# Tuning an antibody against a DUF6290 family protein

How can an antibody grip a surface where greasy side chains, charges and bare backbone lie side by side? This site on a DUF6290 family protein from Leuconostoc, built largely from loops, poses that problem. Nonpolar groups need cover, while polar groups need partners to replace the water they give up.

Every structure and binding outcome here is a prediction from modelled complexes, not a measurement.

Target sequence: MTKTLHVRLSDDDYEQIKIYAEFDHMSLSDYVRKTALHQNLDTNLYERIIYHTTTIASFDIFTVKEALAGEWETFSRAQKVTIGKRFAKQITDNNKRGLDKIVFVTTPKNKPQRYQFIG

Starting antibody Fv: VH: QVQLVQSGAEVKKPGASVKVSCKASGYTFTESYIHWVRQAPGQGLEWMGTIVPQIPHANYAQKFQGRVSMTRDTSTSTVYMELSSLRYEDTAVYYCARMKPYDPDDDSKYYGNYLDYWGQGTLVTVSS VL: QSVLTQPASVSGSPGQSITISCTGTSSDVENFDRVSWYQQHPGKAPKLMIYEVSKRPSGVSSRFSGSKSGNTASLTISGLQAEDEADYYCFSPLGGGRVVFGGGTKLTVL

The predicted pose of the binder on its target:
Amino acid sequence: MTKTLHVRLSDDDYEQIKIYAEFDHMSLSDYVRKTALHQNLDTNLYERIIYHTTTIASFDIFTVKEALAGEWETFSRAQKVTIGKRFAKQITDNNKRGLDKIVFVTTPKNKPQRYQFIG
Amino acid sequence: QVQLVQSGAEVKKPGASVKVSCKASGYTFTESYIHWVRQAPGQGLEWMGTIVPQIPHANYAQKFQGRVSMTRDTSTSTVYMELSSLRYEDTAVYYCARMKPYDPDDDSKYYGNYLDYWGQGTLVTVSS
Amino acid sequence: QSVLTQPASVSGSPGQSITISCTGTSSDVENFDRVSWYQQHPGKAPKLMIYEVSKRPSGVSSRFSGSKSGNTASLTISGLQAEDEADYYCFSPLGGGRVVFGGGTKLTVL
């Protein structure tokens, strides 16, 4: 069952959202839906996090913050949370299928989620 | 006290397979990875692969890719290494070794890069 | 084939110091902060002596020390004793889920 949501936007807000959707190669409605559901971490950002594993040794520990060190401080707090959650979901999905060389490790309370590169 | 106890010596013919077991005790089995290392007579140590406790995954040395299979049974805290299509040069002592367990209170990025406990070794002889 | 090169043998007299080198021959030099050293007596499993270049596990004599300079890690044994006669291996990760041992060095105590 499909429901429709109607949203009024200023011209400036509309154009900005349109630019974001085009950057992510999405329709406007898909972009709005995925953003509202916190589902639209782009493939390029995920690939940059994965690229970090080519710079570290087997069994090294890393965080998403470390993997994005050159750009991490440019993200808002909400963006940082979204990036972390979407990366964790992708790793969870990959691990269920045995397809990834990154696993979760136990992370102390109040510290960013840690991952281990297993090869 | 940490112990790794391996299965006994085996004699195999060329072309056969061998499956060596390594039973771990004295620690939480899923907290650390197990490496398999072999040593041919008079030769050095040769890494064969690493079995990962958290997912159905193992890393194999390129030399053994396609001939080696590493599995685990968490209910018995046992890992297995199976080497197929055996050749005379596969005659060696086969060791399992524990990678130091991850300690979440240690901020080192170099976790798991050393082998703190070793099994006693399993001699596999490939002979006609 | 090993990407970590060790001398085939070294020798020393009781009471002397000796050094065993382990040189990376691969572009994976960033891994040399993770070198560990293992001692193996004949017929026995290897024993961890040094980890993370220079750290010593509990129960290992302070006569054993480790260091690195550039692409070469070194194990130094001071106050050499007869029981130090053994084979010694360096070990390092390569990246891509792989690790490697050096070729090994036989230490003879004369």

Antibody residues are labelled HC (heavy chain) or LC (light chain) and numbered sequentially along each chain. Residues without a chain label belong to the target.

At the start, HC Tyr33, HC His35, HC Thr50, HC Met99 and LC Val99 surround the target's Phe59. CDR-H2 lies against Ile118, CDR-H3 reaches Ile61 and Arg114, and the light chain meets the stretch from Ala57 to Asp60.

## Design 1: HC His35Tyr and LC Gly97Phe

With HC His35Tyr and LC Gly97Phe, the modelled interaction gets much weaker than in the starting antibody. HC His35 had rested against Phe59, and the backbone of LC Gly97 had hydrogen-bonded to Ser58. The variant cannot be placed reliably on the target, so its contacts are unknown. Both replacements add bulk, which may crowd this region.

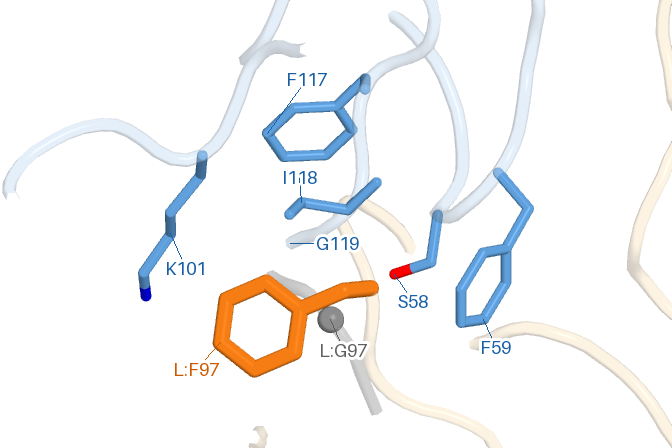
LC Gly97Phe is overlaid on the earlier pose near Ser58, Phe59 and Phe117, with the old side chain gray, the new one orange and target residues blue. Dashes in these pictures mark polar contacts in a single prediction; some don't hold up in repeat predictions, and the text doesn't count them.

## Design 2: HC Thr50Asn, Met99Asp, Tyr102Val and LC Pro93Val

The combination of HC Thr50Asn, HC Met99Asp, HC Tyr102Val and LC Pro93Val scores far below the start. No dependable pose emerges. Previously, HC Thr50 and HC Met99 touched Phe59, LC Pro93 touched Ala57, and HC Tyr102 covered Ile61 and Val105 while hydrogen-bonding to Arg114 and the Thr106 backbone. Burying aspartate beside a phenyl ring is usually costly, but the mutations cannot be judged separately.

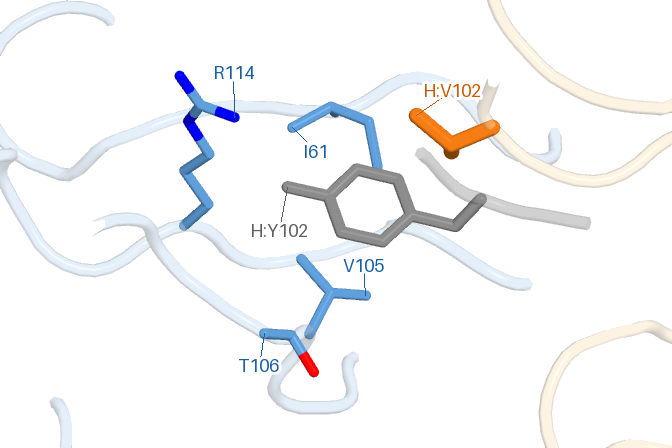
HC Tyr102Val is overlaid on the earlier pose beside Ile61, Val105, Thr106 and Arg114.

## Design 3: HC Thr50Ser and Asp107Phe

Pairing HC Thr50Ser with HC Asp107Phe gives what is expected to be a much weaker binder. Serine lacks the methyl group of the threonine that lay against Phe59, and phenylalanine cannot reproduce the salt bridge from HC Asp107 to Arg114. Either loss could matter, and the modelled pose is too uncertain to say which.

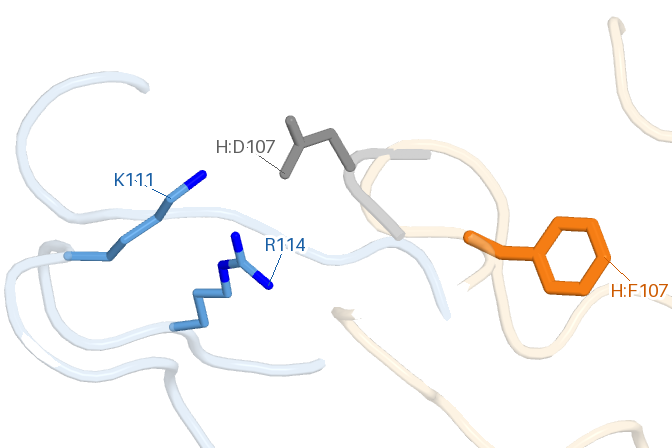
HC Asp107Phe is superimposed on the earlier pose near Lys111 and Arg114.

## Design 4: HC Tyr33Gly

HC Tyr33Gly scores about level with the start and is not kept. The tyrosine had contacted Phe59 and Ile118 and hydrogen-bonded to Gln116, whereas glycine makes no lasting contact. The backbone bond from LC Arg98 to Ser58 also disappears. These losses do not explain the unchanged result, but they warn that a well-connected residue need not be essential.

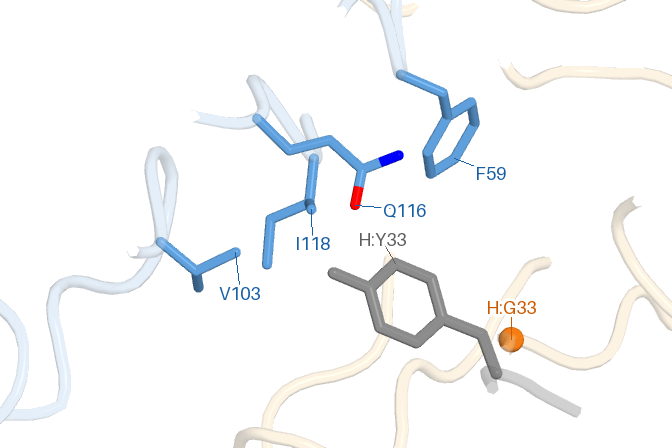
HC Tyr33Gly is shown with Phe59, Val103, Gln116 and Ile118.

## Design 5: HC Lys109Phe

After HC Lys109Phe, the modelled interaction is about as strong as before. The lysine had formed a backbone-to-backbone hydrogen bond with Ile61. Phenylalanine instead lies against Ile61, Thr63, Glu66 and Arg114, while HC Asn113 gains contact with Phe59 and the LC Gly95 backbone bonds to Ser58. Covering charged groups with a ring may offset the added packing. The start remains the best design so far.

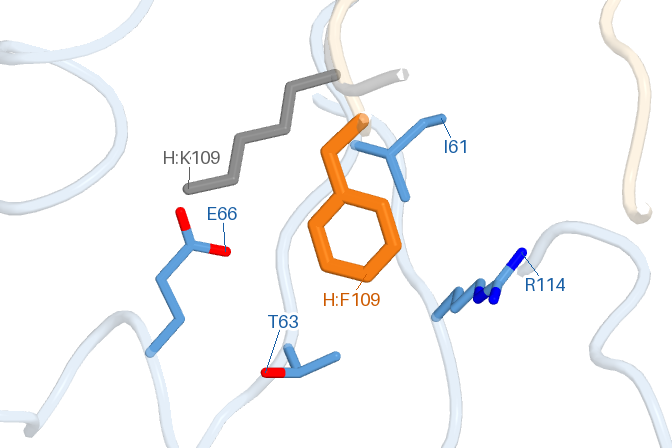
HC Lys109Phe appears among Ile61, Thr63, Glu66 and Arg114.

## Design 6: HC Asn113Thr and LC Arg34Leu

Together, HC Asn113Thr and LC Arg34Leu score far below the start. HC Asn113 had only grazed the target around Phe59, whereas LC Arg34 had contacted Ala57 and formed a salt bridge with Asp60. The variant has no trustworthy pose. Leaving Asp60 without its positive partner is a plausible cause, although threonine may contribute.

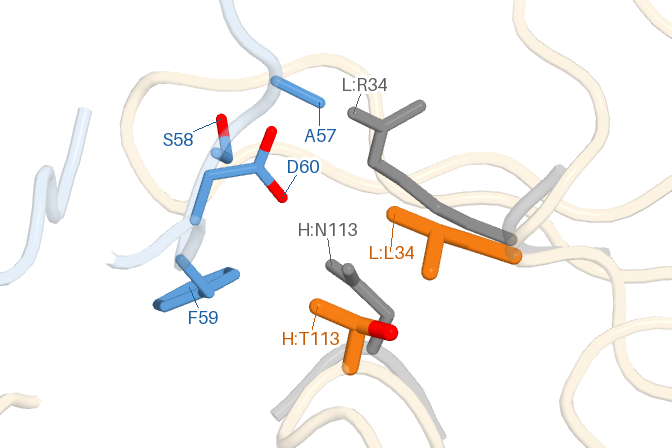
LC Arg34Leu and HC Asn113Thr are overlaid on the earlier pose beside Ala57, Ser58, Phe59 and Asp60.

## Design 7: HC Ile55Ser and Asp107Glu

The modelled interaction gets weaker with HC Ile55Ser and HC Asp107Glu, so the start stays in place. Serine removes nonpolar bulk that had met Asn95 and Val103. Glutamate keeps the charge that paired with Arg114 but extends it by a methylene, possibly upsetting the geometry. Without a reliable pose, both explanations remain tentative.

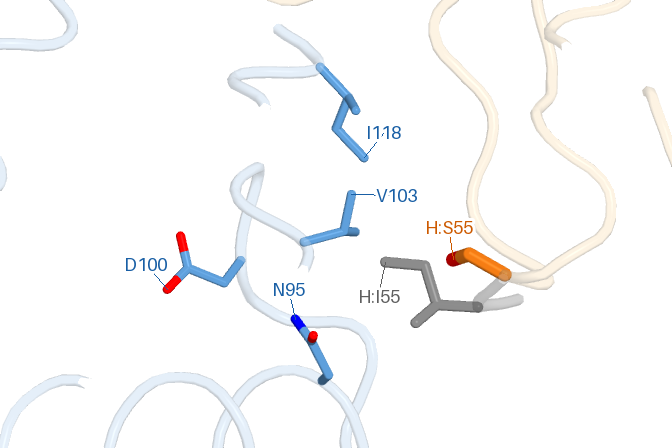
HC Ile55Ser is superimposed on the earlier pose near Asn95, Asp100, Val103 and Ile118.

## Design 8: LC Gly96Asn and Arg98Leu

LC Gly96Asn with LC Arg98Leu scores above the start and becomes the best design so far. The asparagine, like the glycine before it, only brushes Ser58, Phe117 and Gly119, and now Thr54 too. The leucine retains the backbone hydrogen bond to Ser58, which needs no arginine side chain. The LC Gly95 backbone also bonds to Ser58, suggesting a better-seated CDR-L3. That bond appeared in Design 5 without benefit, however, so it is probably not the whole explanation.

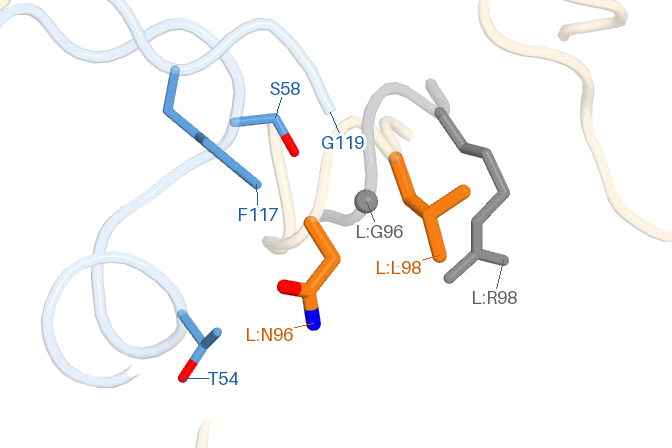
LC Gly96Asn and LC Arg98Leu are shown with Thr54, Ser58, Phe117 and Gly119.

## Design 9: HC Tyr33Phe, Ile55Val, Tyr102Val and Pro104Phe

Adding HC Tyr33Phe, HC Ile55Val, HC Tyr102Val and HC Pro104Phe leaves predicted binding essentially level with Design 8, which is retained. HC Phe33 keeps its packing but lacks the hydroxyl to bond with Gln116. HC Val55 meets Asn95, Asp100 and Val103, where isoleucine's contact had become marginal.

HC Val102 still touches Ile61 and Val105 but loses tyrosine's hydrogen bonds. HC Phe104 lies along Thr106 to Pro108 without proline's backbone bond to Arg114, which the HC Asp106 backbone now supplies. Gains and losses may cancel. Valine at HC 102, also present in Design 2, is evidently tolerable in this setting.

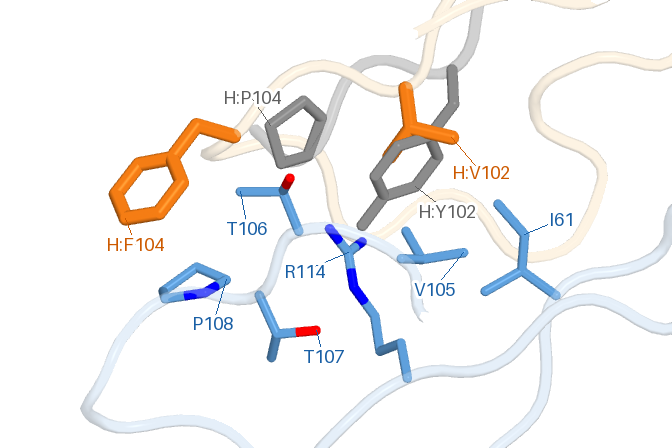
HC Tyr102Val and HC Pro104Phe appear beside Ile61, Val105, Thr106, Pro108 and Arg114.

## Design 10: HC Asn59Tyr and Tyr102Met

A much weaker binder than Design 8 is expected from HC Asn59Tyr and HC Tyr102Met. HC Asn59 had hydrogen-bonded to the Ile118 backbone and touched Gly119, and a large ring may not fit there. Methionine lacks the hydroxyl that HC Tyr102 offered near Thr106 and Arg114. The pose is uncertain, but Design 9 tolerated losing that hydroxyl, so suspicion leans toward HC 59.

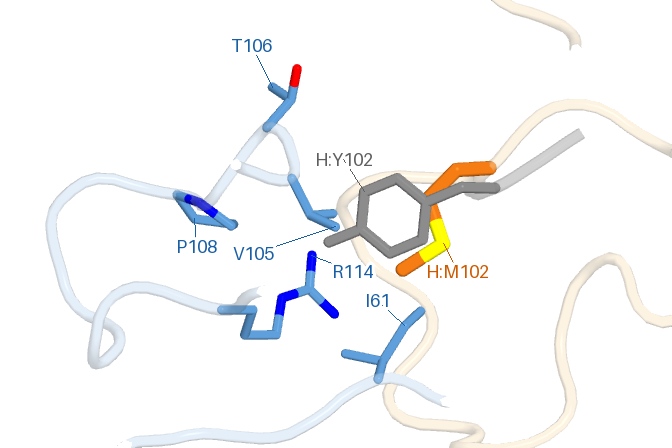
HC Tyr102Met is shown with Ile61, Val105, Thr106, Pro108 and Arg114.

## Design 11: LC Gly95Lys

LC Gly95Lys makes the modelled interaction stronger than in Design 8, giving a new best design so far. Lysine preserves glycine's backbone bond to Ser58 and adds contact with Thr55, while the neighbouring LC Leu94 backbone also bonds to Ser58. Here a single mutation earns the credit. No salt bridge appears, so the gain may come from packing and from a less flexible loop.

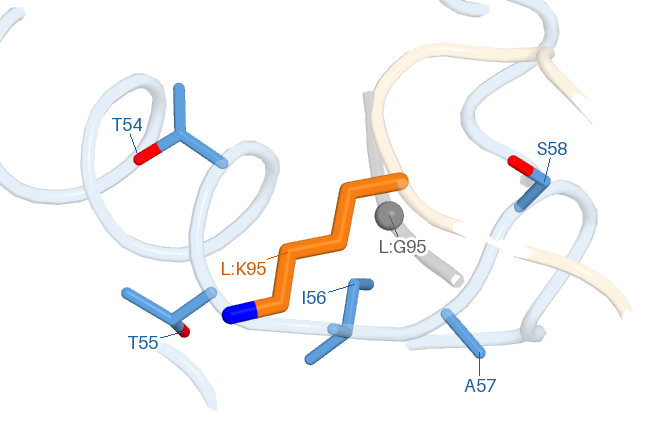
LC Gly95Lys is shown beside the target stretch from Thr54 to Ser58.

## Design 12: HC Tyr33Phe, His57Phe and LC Pro93Phe, Val99Gln

With HC Tyr33Phe, HC His57Phe, LC Pro93Phe and LC Val99Gln, the design scores far below Design 11. HC Phe33 again loses the Gln116 bond. HC Phe57 touches Lys101 and Ile118 but cannot make histidine's hydrogen bonds to the Asp100 and Gly119 backbones. LC Phe93 contacts Ser58 and Phe59 in place of Ala57 and Ser58, and polar LC Gln99 hardly reaches Phe59, which valine had covered.

Elsewhere, HC Thr50 leaves Phe59, and HC Asn59 and HC Tyr102 lose their bonds to the target backbone. New contacts from HC Ile55 and LC Arg34 apparently fail to compensate. Disturbed packing around Phe59 may have shifted the whole interface.

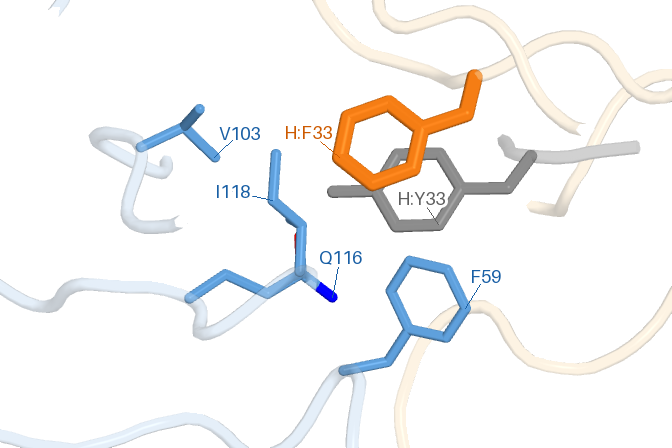
HC Tyr33Phe appears with Phe59, Val103, Gln116 and Ile118.

## Design 13: HC Val52Phe and Pro104Trp

HC Val52Phe and HC Pro104Trp yield a weaker predicted binder than Design 11. HC Val52 had rested on Ile118, but phenylalanine finds no stable contact. Tryptophan keeps only proline's contact with Pro108, losing Thr106 and the backbone bond to Arg114. HC His57 also loses its bond to Gly119. The larger side chains touch less of the target, which suggests a poor match in shape.

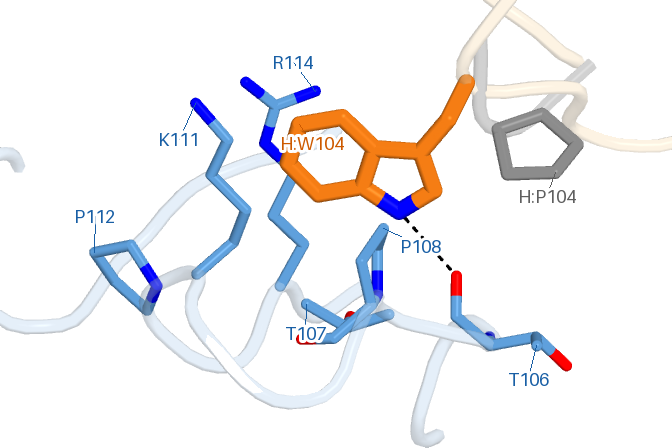
HC Pro104Trp is shown near Thr106, Pro108, Lys111 and Arg114.

## Design 14: LC Glu30Arg

On its own, LC Glu30Arg scores much the same as Design 11 and is set aside. Glutamate had only skimmed Thr55, and arginine makes no persistent contact, so the charge reversal probably matters little at this edge. The bond from HC His57 to Gly119 disappears again, without evident cost.

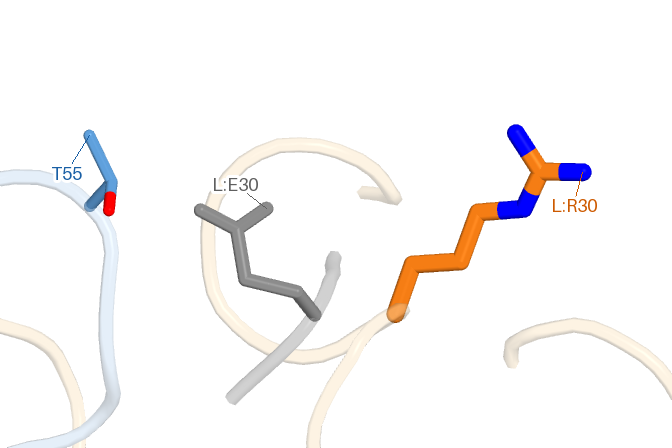
LC Glu30Arg is shown near Thr55.

## Design 15: HC Val52His, Pro56Ser and LC Glu30Arg, Asn31Tyr

Combining HC Val52His, HC Pro56Ser, LC Glu30Arg and LC Asn31Tyr makes the modelled interaction stronger than in Design 11, and all are kept. Histidine maintains valine's contact with Ile118, as phenylalanine did not in Design 13. HC Ser56, like proline, stays clear of the target, and LC Arg30 merely brushes Thr54 and Thr55.

LC Tyr31 reaches Ala57, whereas asparagine had no regular contact. Meanwhile HC Tyr33 loses packing against Gln116 and Ile118, and HC His57 loses its Gly119 bond. The new cover for Ala57 is a plausible source of the gain, but no variant isolates it.

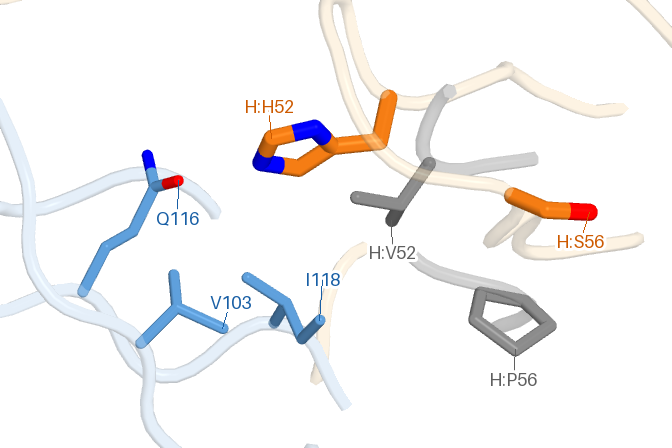
HC Val52His and HC Pro56Ser appear with Val103, Gln116 and Ile118.

## What this target wants from a binder

Design 15 is the best overall and is expected to be a much stronger binder than the start, although its modelled interface is only moderately certain. It carries HC Val52His and HC Pro56Ser, together with LC Glu30Arg, Asn31Tyr, Gly95Lys, Gly96Asn and Arg98Leu.

Final antibody Fv: VH: QVQLVQSGAEVKKPGASVKVSCKASGYTFTESYIHWVRQAPGQGLEWMGTIHPQISHANYAQKFQGRVSMTRDTSTSTVYMELSSLRYEDTAVYYCARMKPYDPDDDSKYYGNYLDYWGQGTLVTVSS VL: QSVLTQPASVSGSPGQSITISCTGTSSDVRYFDRVSWYQQHPGKAPKLMIYEVSKRPSGVSSRFSGSKSGNTASLTISGLQAEDEADYYCFSPLKNGLVVFGGGTKLTVL

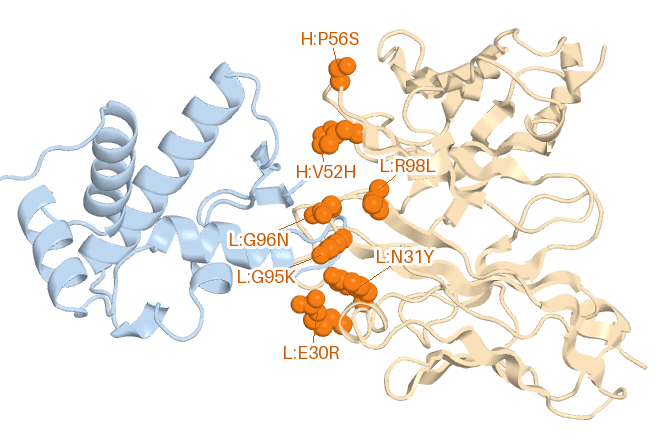
The final complex shows the target in pale blue, the antibody in pale orange and side chains that differ from the start as orange spheres.

The predictions favor keeping the pocket around Phe59, where HC His35, HC Thr50, HC Met99 and LC Val99 supply close-fitting, uncharged surfaces. They also favor keeping complementary charges: LC Arg34 opposite Asp60, and HC Asp107 opposite Arg114 and, in the final model, Lys111. Near Ile118, they favor valine or histidine at HC 52 and the hydrogen-bonding side chains of HC His57 and HC Asn59. HC Tyr102 and HC Pro104 cover the patch from Ile61 to Pro108, though substitutes can be tolerated there, as at HC 33.

Every predicted gain involves the light chain. The favored arrangement has the CDR-L3 backbone, from LC 94 to LC 98, hydrogen-bonding to Ser58, with lysine at LC 95, LC Asn96 against Phe117 and LC Tyr31 over Ala57.

The predictions argue against crowding the Phe59 pocket, making it more polar, removing the salt bridges or placing bulky rings at LC 97 and HC 59. Those warnings come from combined mutations, so they apply more firmly to regions than to any single substitution.